# A helical minibinder against the archaeal UPF0235 protein EYN46_00665

Target sequence: MGEENPLDGITACLQKSLDDVVIIALEVRPNSSRDAITGINRWRSRLQVSVKAQAQKGAANRAVEKIIAVLLNINQSAVSITQGLTSRQKMLRIDGIGVDMVVERLSSVLKR

Starting binder, 78 residues: SNESYLRERRRIYEDFRRYMRQLLRMERETLRRLREEGSEEAARYLREIRRVMEEAIRTFKEEGFSEETVRRIVEALQ

Structure prediction before any mutation:
């Protein structure tokens, strides 16, 4: 009965793992023209992130972690890619922030 | 592996189909509301549903699926 609104994509990309741990499902595009959170793939439930960095040697992963850390105003050490290290589809872990704050910050940046 | 790739392709297809089914159901309900109530709220909601469907179709095709595949899915759900 609590079926999610299919027009709301932000919360579908997020999982609350533990108190103050949030997991984001990502779809990452390296070698792009900009470093940005670019949108949501609603039917895959993935936050779309573009980075200028190439896919090699973890550069794209570090760029993604930096984008998220800056968005949330937290240390980059609190943000890490935990799955999909060599895949376009990744899982990113965030320590020390609540899911409501993550939703608020993502909503702000995804508003035109 | 090739088996892993094909399983992922099937999952992508089924996720899209499931999502489109939900949106088409919402579209039908919203059209009914619009006919009965004529409200600007229902009209705006319908436009939003359709915009989201267009985006879903575009991203599905970016995964390598054809326009014909999209057409078959949508027709089957009508």
């Amino acid at each position: 009965m609590g079926e999610e609104n299919p027009l709301d994509g932000i919360t579908a990309c997020l999982q609350k793992s533990l108190d103050d741990v949030v997991i984001i499902a990502l779809e990452v595009r390296p070698n792009s023209s900009r470093d940005a959170i670019t949108g949501i793939n609603r039917w895959r439930s993935r936050l779309q992130v573009s980075v200028k960095a190439q896919a090699q040697k973890g550069a794209a992963n570090r760029a993604v972690e930096k984008i998220i850390a800056v968005l949330l105003n937290i240390n980059q050490s609190a943000v890490s890619i935990t799955q999909g290290l060599t895949s376009r589809q990744k899982m990113l872990r965030i320590d020390g922030i609540g899911v409501d704050m993550v939703v608020e910050r993502l909503s702000s940046v995804l508003k035109r | 592996s090739n088996e892993s790739y094909l399983r992922e392709r099937r999952r992508i297809y089924e996720d899209f189909r499931r999502y489109m089914r939900q949106l088409l159901r919402m579209e039908r309900e919203t059209l009914r509301r619009l006919r009965e109530e004529g409200s600007e709220e229902a009209a705006r909601y319908l436009r939003e549903i359709r915009r989201v469907m267009e985006e879903a179709i575009r991203t599905f095709k970016e995964e390598g699926f054809s326009e014909e595949t999209v057409r078959r899915i949508v027709e089957a759900l009508q």

In the starting complex, binder helices 1 and 2 lay against two loop segments of the target, P6–L7 and R42–R44. Binder I12, D15, F16, Y19 and F60 gathered around the target's W43, while L23, M26, Y45, I49 and V52 covered its P6 and L7. Binder E8 and E55 formed salt bridges with target R44 and R42, respectively.

All structures and binding outcomes here were predicted in silico, and none was measured. Each mutant was built on the best binder so far, called the template, and compared with it.

## Around the target's W43

A56P appeared to impair predicted binding. In helix 2, A56 had made a backbone hydrogen bond to target W43, whereas proline only packed against that residue. Binder Q22 settled against target P6, but I12 lost touch with target R44. Proline has no amide hydrogen and strains a helix, which probably made it a poor fit here. The starting binder remained the template.

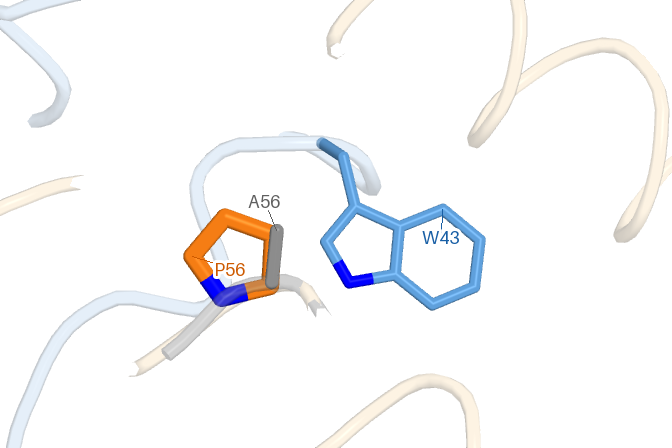
A56P beside target W43, with the old side chain in gray, the new one in orange and the target in blue, as in all close-ups. Only one of the repeated predictions is pictured each time, with dashes for its possible hydrogen bonds; a bond that most other predictions lack is treated as absent in the text.

Against the template, the D15W/R25N/T59L mutant lost heavily on predicted affinity and gave no reliable model of the complex. D15 had rested against target W43, T59 had hydrogen-bonded to it, and R25 had no consistent contact. Leucine cannot make threonine's hydrogen bond, and a second tryptophan may have crowded W43, but these effects could not be separated.

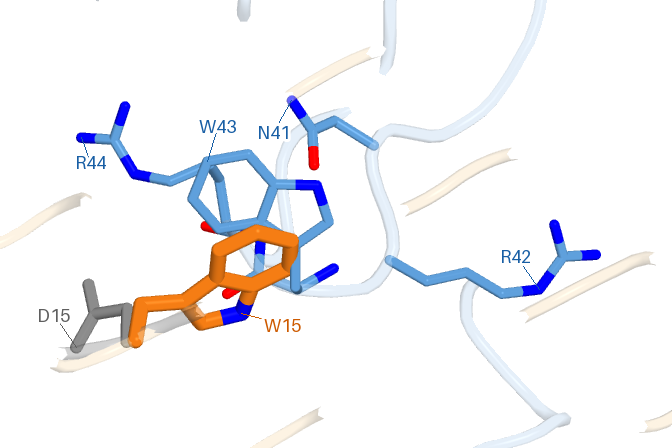
D15W overlaid on the template's pose, with target N41, R42, W43 and R44.

When F16V and Q22V were assessed together, the binder fell far below the template in predicted binding, and its position became uncertain. In helix 1, F16 had packed against target W43, while Q22 only grazed target P6. Valine is much shorter than phenylalanine and less comfortable in a helix, so both lost packing and a weakened helix were plausible causes.

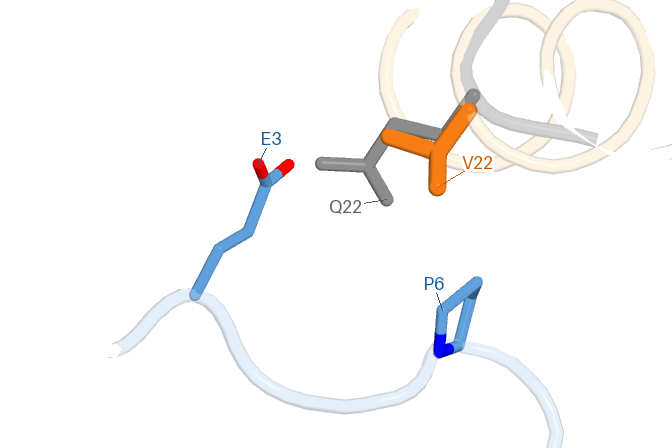
Q22V overlaid on the template's pose, with target E3 and P6.

The binder bearing Q22R, V52L and T59D underperformed the template by a wide margin in the prediction, with no dependable binding geometry. Besides the marginal contact of Q22, the substitutions affected V52, which had lain against target L7 and R42, and T59, the hydrogen-bond partner of target W43. This mutant alone could not show which change mattered most.

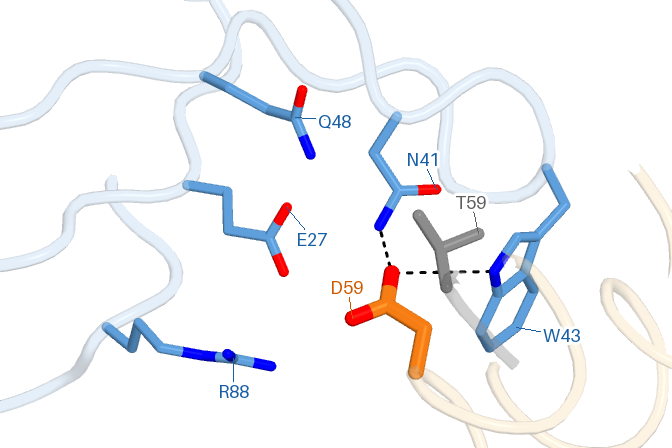
T59D with target E27, N41, W43, Q48 and R88.

Q22R with T59D was expected to weaken binding. R22 brushed target P6 just as glutamine had, while D59 touched target W43 without hydrogen-bonding to it, making position 59 the likelier source of the loss. The decline was smaller than when V52L was also present, so leucine at 52 was harmful in this background, perhaps too long for the space between target L7 and R42. The template was unchanged.

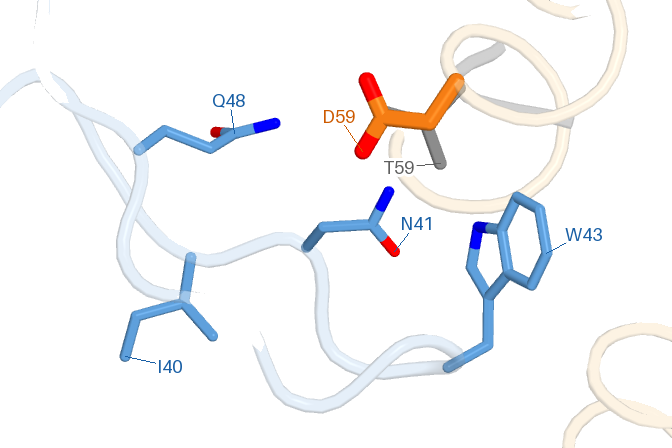
T59D with target I40, N41, W43 and Q48.

## The target's P6 and R42–R44 loops

When E8Q and Q22F were modeled, the complex was strongly destabilized, and the binder could not be placed with confidence. Neutral glutamine could not preserve the salt bridge from binder E8 to target R44. Phenylalanine at 22 also brought a bulky ring to a spot near target P6 and a run of polar target residues. Either could have contributed.

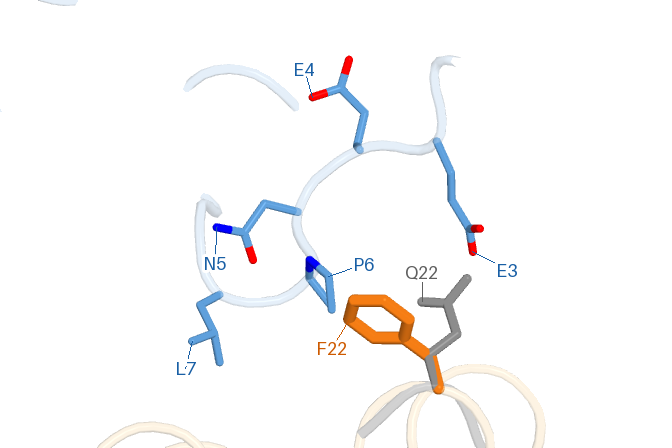
Q22F overlaid on the template's pose, with target E3, E4, N5, P6 and L7.

Y19R with L23I appeared to impair predicted binding severely, leaving no trustworthy complex. Y19 had spanned both target loops, hydrogen-bonding to the backbone of P6 and packing against P6, R42 and W43. L23 had also leaned on P6. Arginine removed the bridging ring and would bring positive charge near target R42, a reasonable explanation, although L23I was not tested separately.

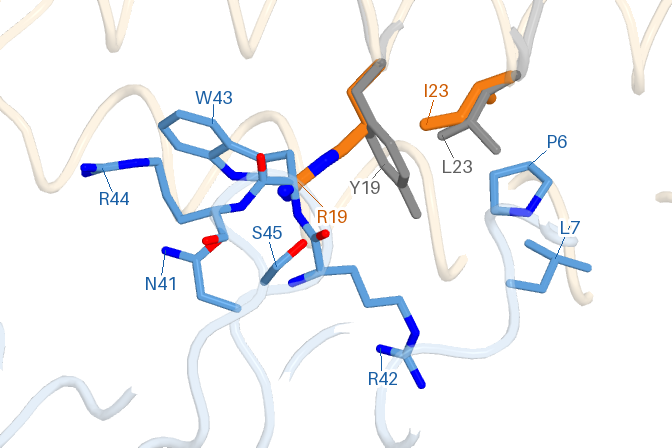
Y19R and L23I overlaid on the template's pose, with target P6, L7 and N41 through S45.

Against the template, the A56L mutant won on predicted affinity. Alanine's backbone hydrogen bond to target W43 gave way to leucine packing against both R42 and W43. Given the earlier proline result, this position seemed to suit a larger nonpolar side chain that is also at home in a helix.

The surrounding interface shifted too. Binder R11 gained a hydrogen bond to the target's W43 backbone, and E48 reached target L7 and formed a salt bridge with target K111. Binder R51 no longer sat near the like charge of target R42, though Y19 lost its hydrogen bond to P6 and I12 its contact with R44. A56L was carried forward as the template.

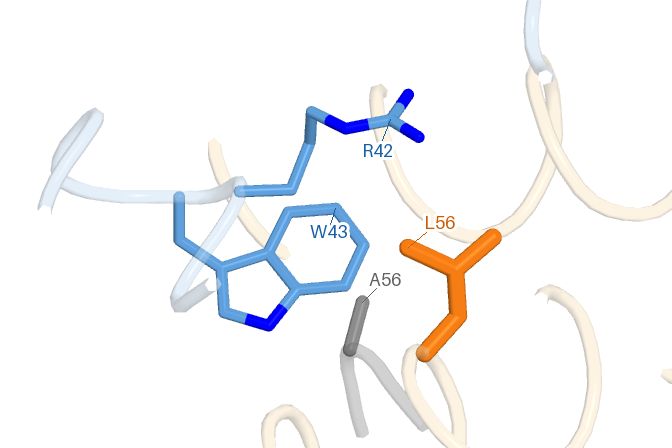
A56L with target R42 and W43.

Assessed together, Q22R, I57K and V74L gave a binder predicted to outperform the template. Q22 had only skimmed target E3, E4 and P6, whereas R22 hydrogen-bonded to the E4 backbone and packed against P6. Binder I49 also regained contact with target L7.

Arginine's reach and charge plausibly suited this acidic stretch, although it had made no such bond alongside T59D. Neither position 57 in helix 2 nor 74 in helix 3 steadily contacted the target before or after, but indirect effects were possible, so R22 could not take sole credit. All three substitutions entered the template.

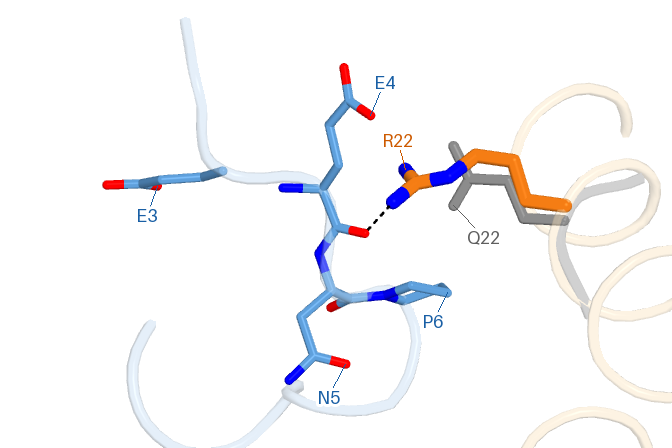
Q22R with target E3, E4, N5 and P6.

The binder bearing D15G and M26I outperformed the template in predicted binding. Both helix 1 positions actually touched less of the target: G15 scarcely reached W43, and I26 kept P6 but gave up methionine's contact with L7. Binder L23 also left P6.

Binder Y19, however, recovered its hydrogen bond to the target's P6 backbone and added one to R42. The substitutions may have let helix 1 seat Y19 more favorably, though their separate roles were unresolved. Both were kept in the template.

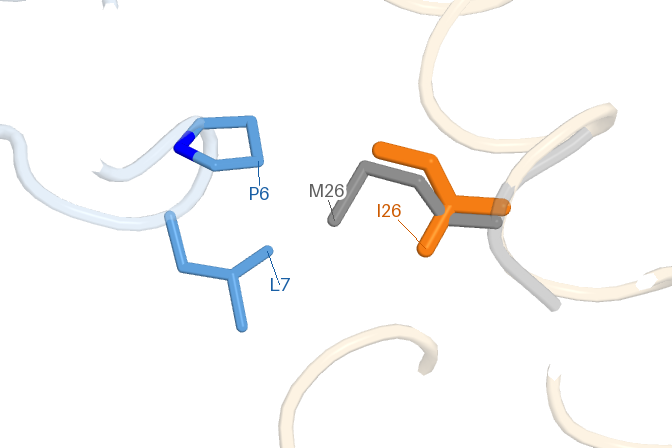
M26I with target P6 and L7.

## Aromatic contacts with the target's L7 and W43

F16L with Y45F was expected to weaken binding greatly, and no convincing complex emerged. F16 had packed against target W43, and Y45, in helix 2, against target L7. Leucine kept the nonpolar character at 16 but lacked the flat ring, echoing the earlier mutant containing F16V. Y45F removed only a hydroxyl, and the contacts offered no clear reason for that to matter.

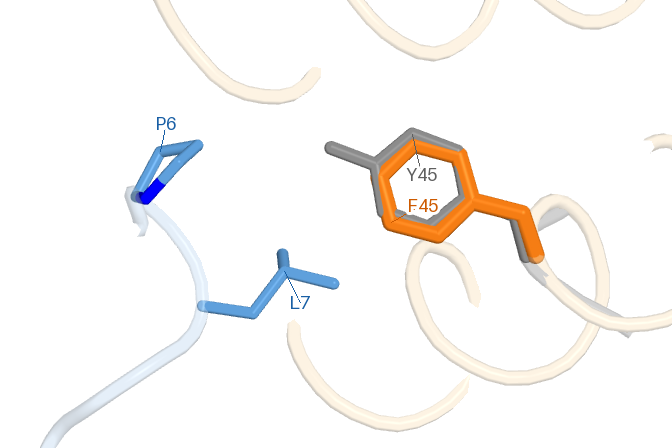
Y45F overlaid on the template's pose, with target P6 and L7.

When R11W, F16L and F60I were modeled, the complex was greatly destabilized and had no well-defined arrangement. All three original residues had engaged target W43, R11 through a hydrogen bond to its backbone and the phenylalanines through packing. The mutant probably dismantled much of the cradle around W43, and the new ring at 11 evidently did not compensate.

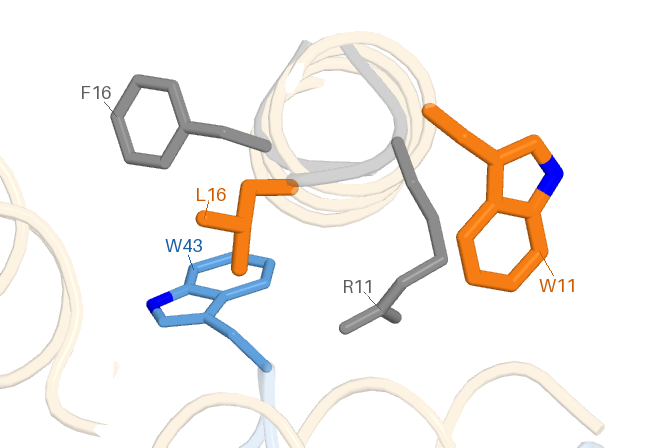
R11W and F16L overlaid on the template's pose, with target W43.

Y45M with R51S appeared to impair predicted binding sharply, and the binder's placement was unreliable. In the template, Y45 lay against target L7 and R51 against target K111. A flexible methionine and a short serine may have left this part of helix 2 with too little firm surface to rest on the target.

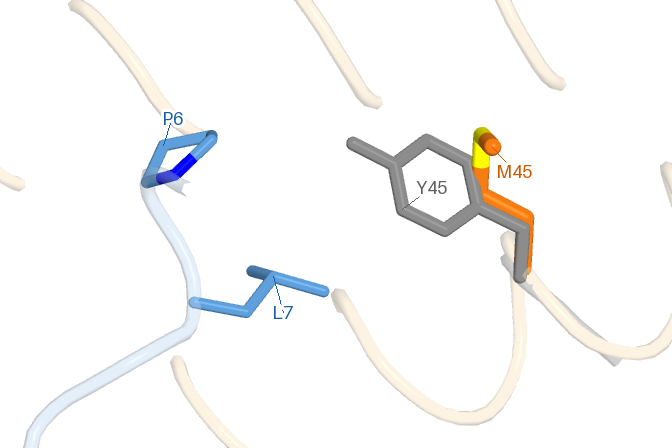
Y45M overlaid on the template's pose, with target P6 and L7.

Against the template, the F16V/E48Q/L56Q mutant lost by a large margin on predicted affinity and yielded no credible complex. E48 had touched target L7 and K111 and formed a salt bridge with the latter, which glutamine could not retain. The other substitutions removed the ring beside target W43 and made the leucine against R42 and W43 polar. Any of these losses could have mattered.

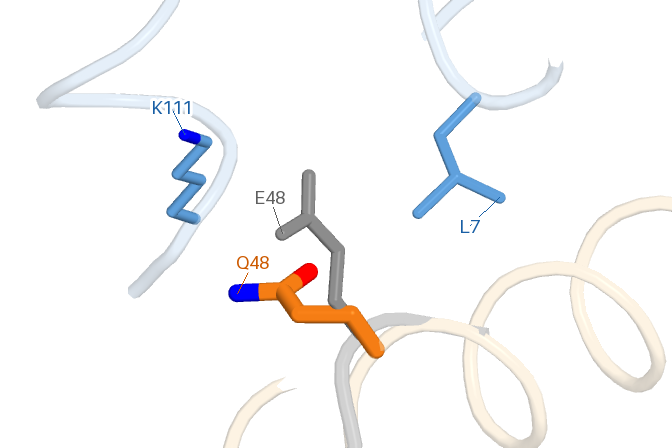
E48Q overlaid on the template's pose, with target L7 and K111.

## Helix 2 along the target's strands

Assessed alone, E63Y was predicted to leave the binder far behind the template, without a stable placement. E63 sat near the like charge of target E27, but it also hydrogen-bonded to target N41, packed against W43 and R44, and formed a salt bridge with R44. Tyrosine removed the charge and added bulk. The result suggested that glutamate's favorable contacts outweighed any repulsion from E27.

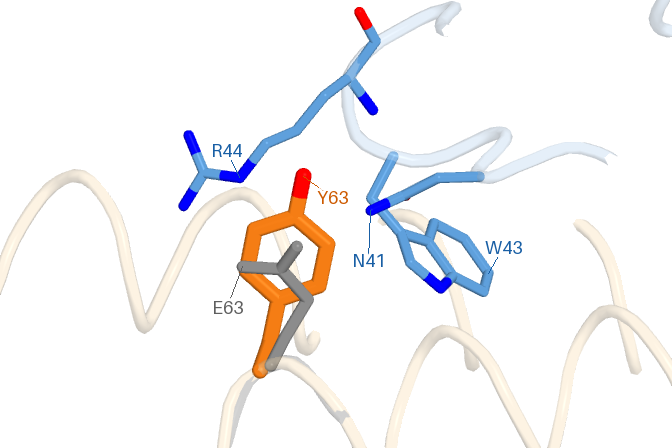
E63Y overlaid on the template's pose, with target N41, W43 and R44.

The binder bearing E55D and T59M greatly underperformed the template in the prediction, and its orientation was left in doubt. E55 had packed against target G39 and I40, hydrogen-bonded to the I40 backbone and formed a salt bridge with R42. Aspartate kept the charge but may have been too short. Methionine meanwhile replaced the hydroxyl-bearing T59, which had rested on target N41 and hydrogen-bonded to W43. Neither substitution was carried forward.

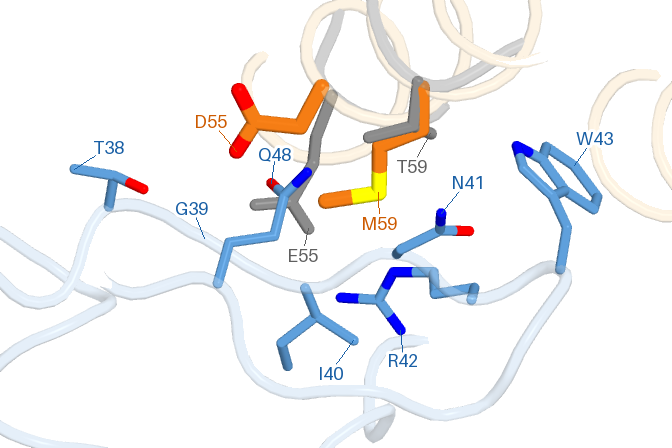
T59M and E55D overlaid on the template's pose, with target T38 through W43 and Q48.

## What the target wants from a binder

The best design carried D15G, Q22R, M26I, A56L, I57K and V74L. It was predicted to bind far better than the starting binder, with a confidently modeled interface.

Final sequence: SNESYLRERRRIYEGFRRYMRRLLRIERETLRRLREEGSEEAARYLREIRRVMEELKRTFKEEGFSEETVRRILEALQ

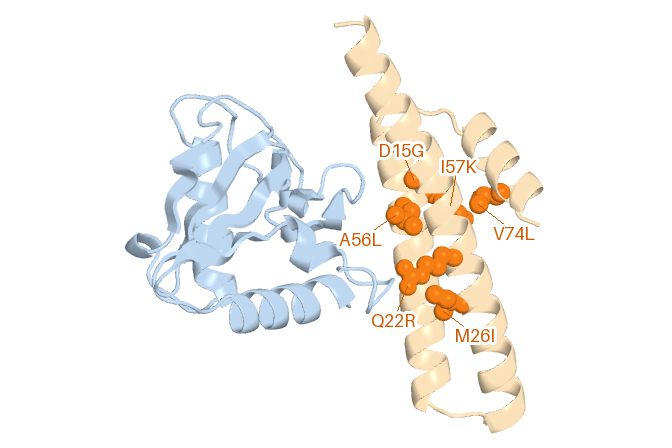
The whole final complex, with the target in pale blue, the binder in pale orange and side chains that differ from the start as orange spheres.

The predictions favored enclosing target W43 with nonpolar side chains: binder I12, the rings of F16, Y19 and F60, and leucine at 56. Hydrogen bonds from binder R11 and T59 completed the enclosure. The target's P6 and L7 formed a second nonpolar patch, covered by binder I26, Y45, I49 and V52. Binder Y19 linked the loops, and R22 reached the neighboring target backbone, at E3 in the final model.

Around these patches, the models favored glutamates facing the target's positive charges: E8 and E63 with R44, E55 with R42, and E48 with K111. Binder E62 also paired with target R29, though that position was never varied.

The clearest changes to avoid were proline at 56, tyrosine at 63 and, in the background tested, leucine at 52. Every mutant that replaced F16, Y19, Y45 or T59, or neutralized or shortened a salt-bridging glutamate, also had weaker predicted binding. Apart from E63Y, those substitutions came in combinations, so their individual costs remained uncertain.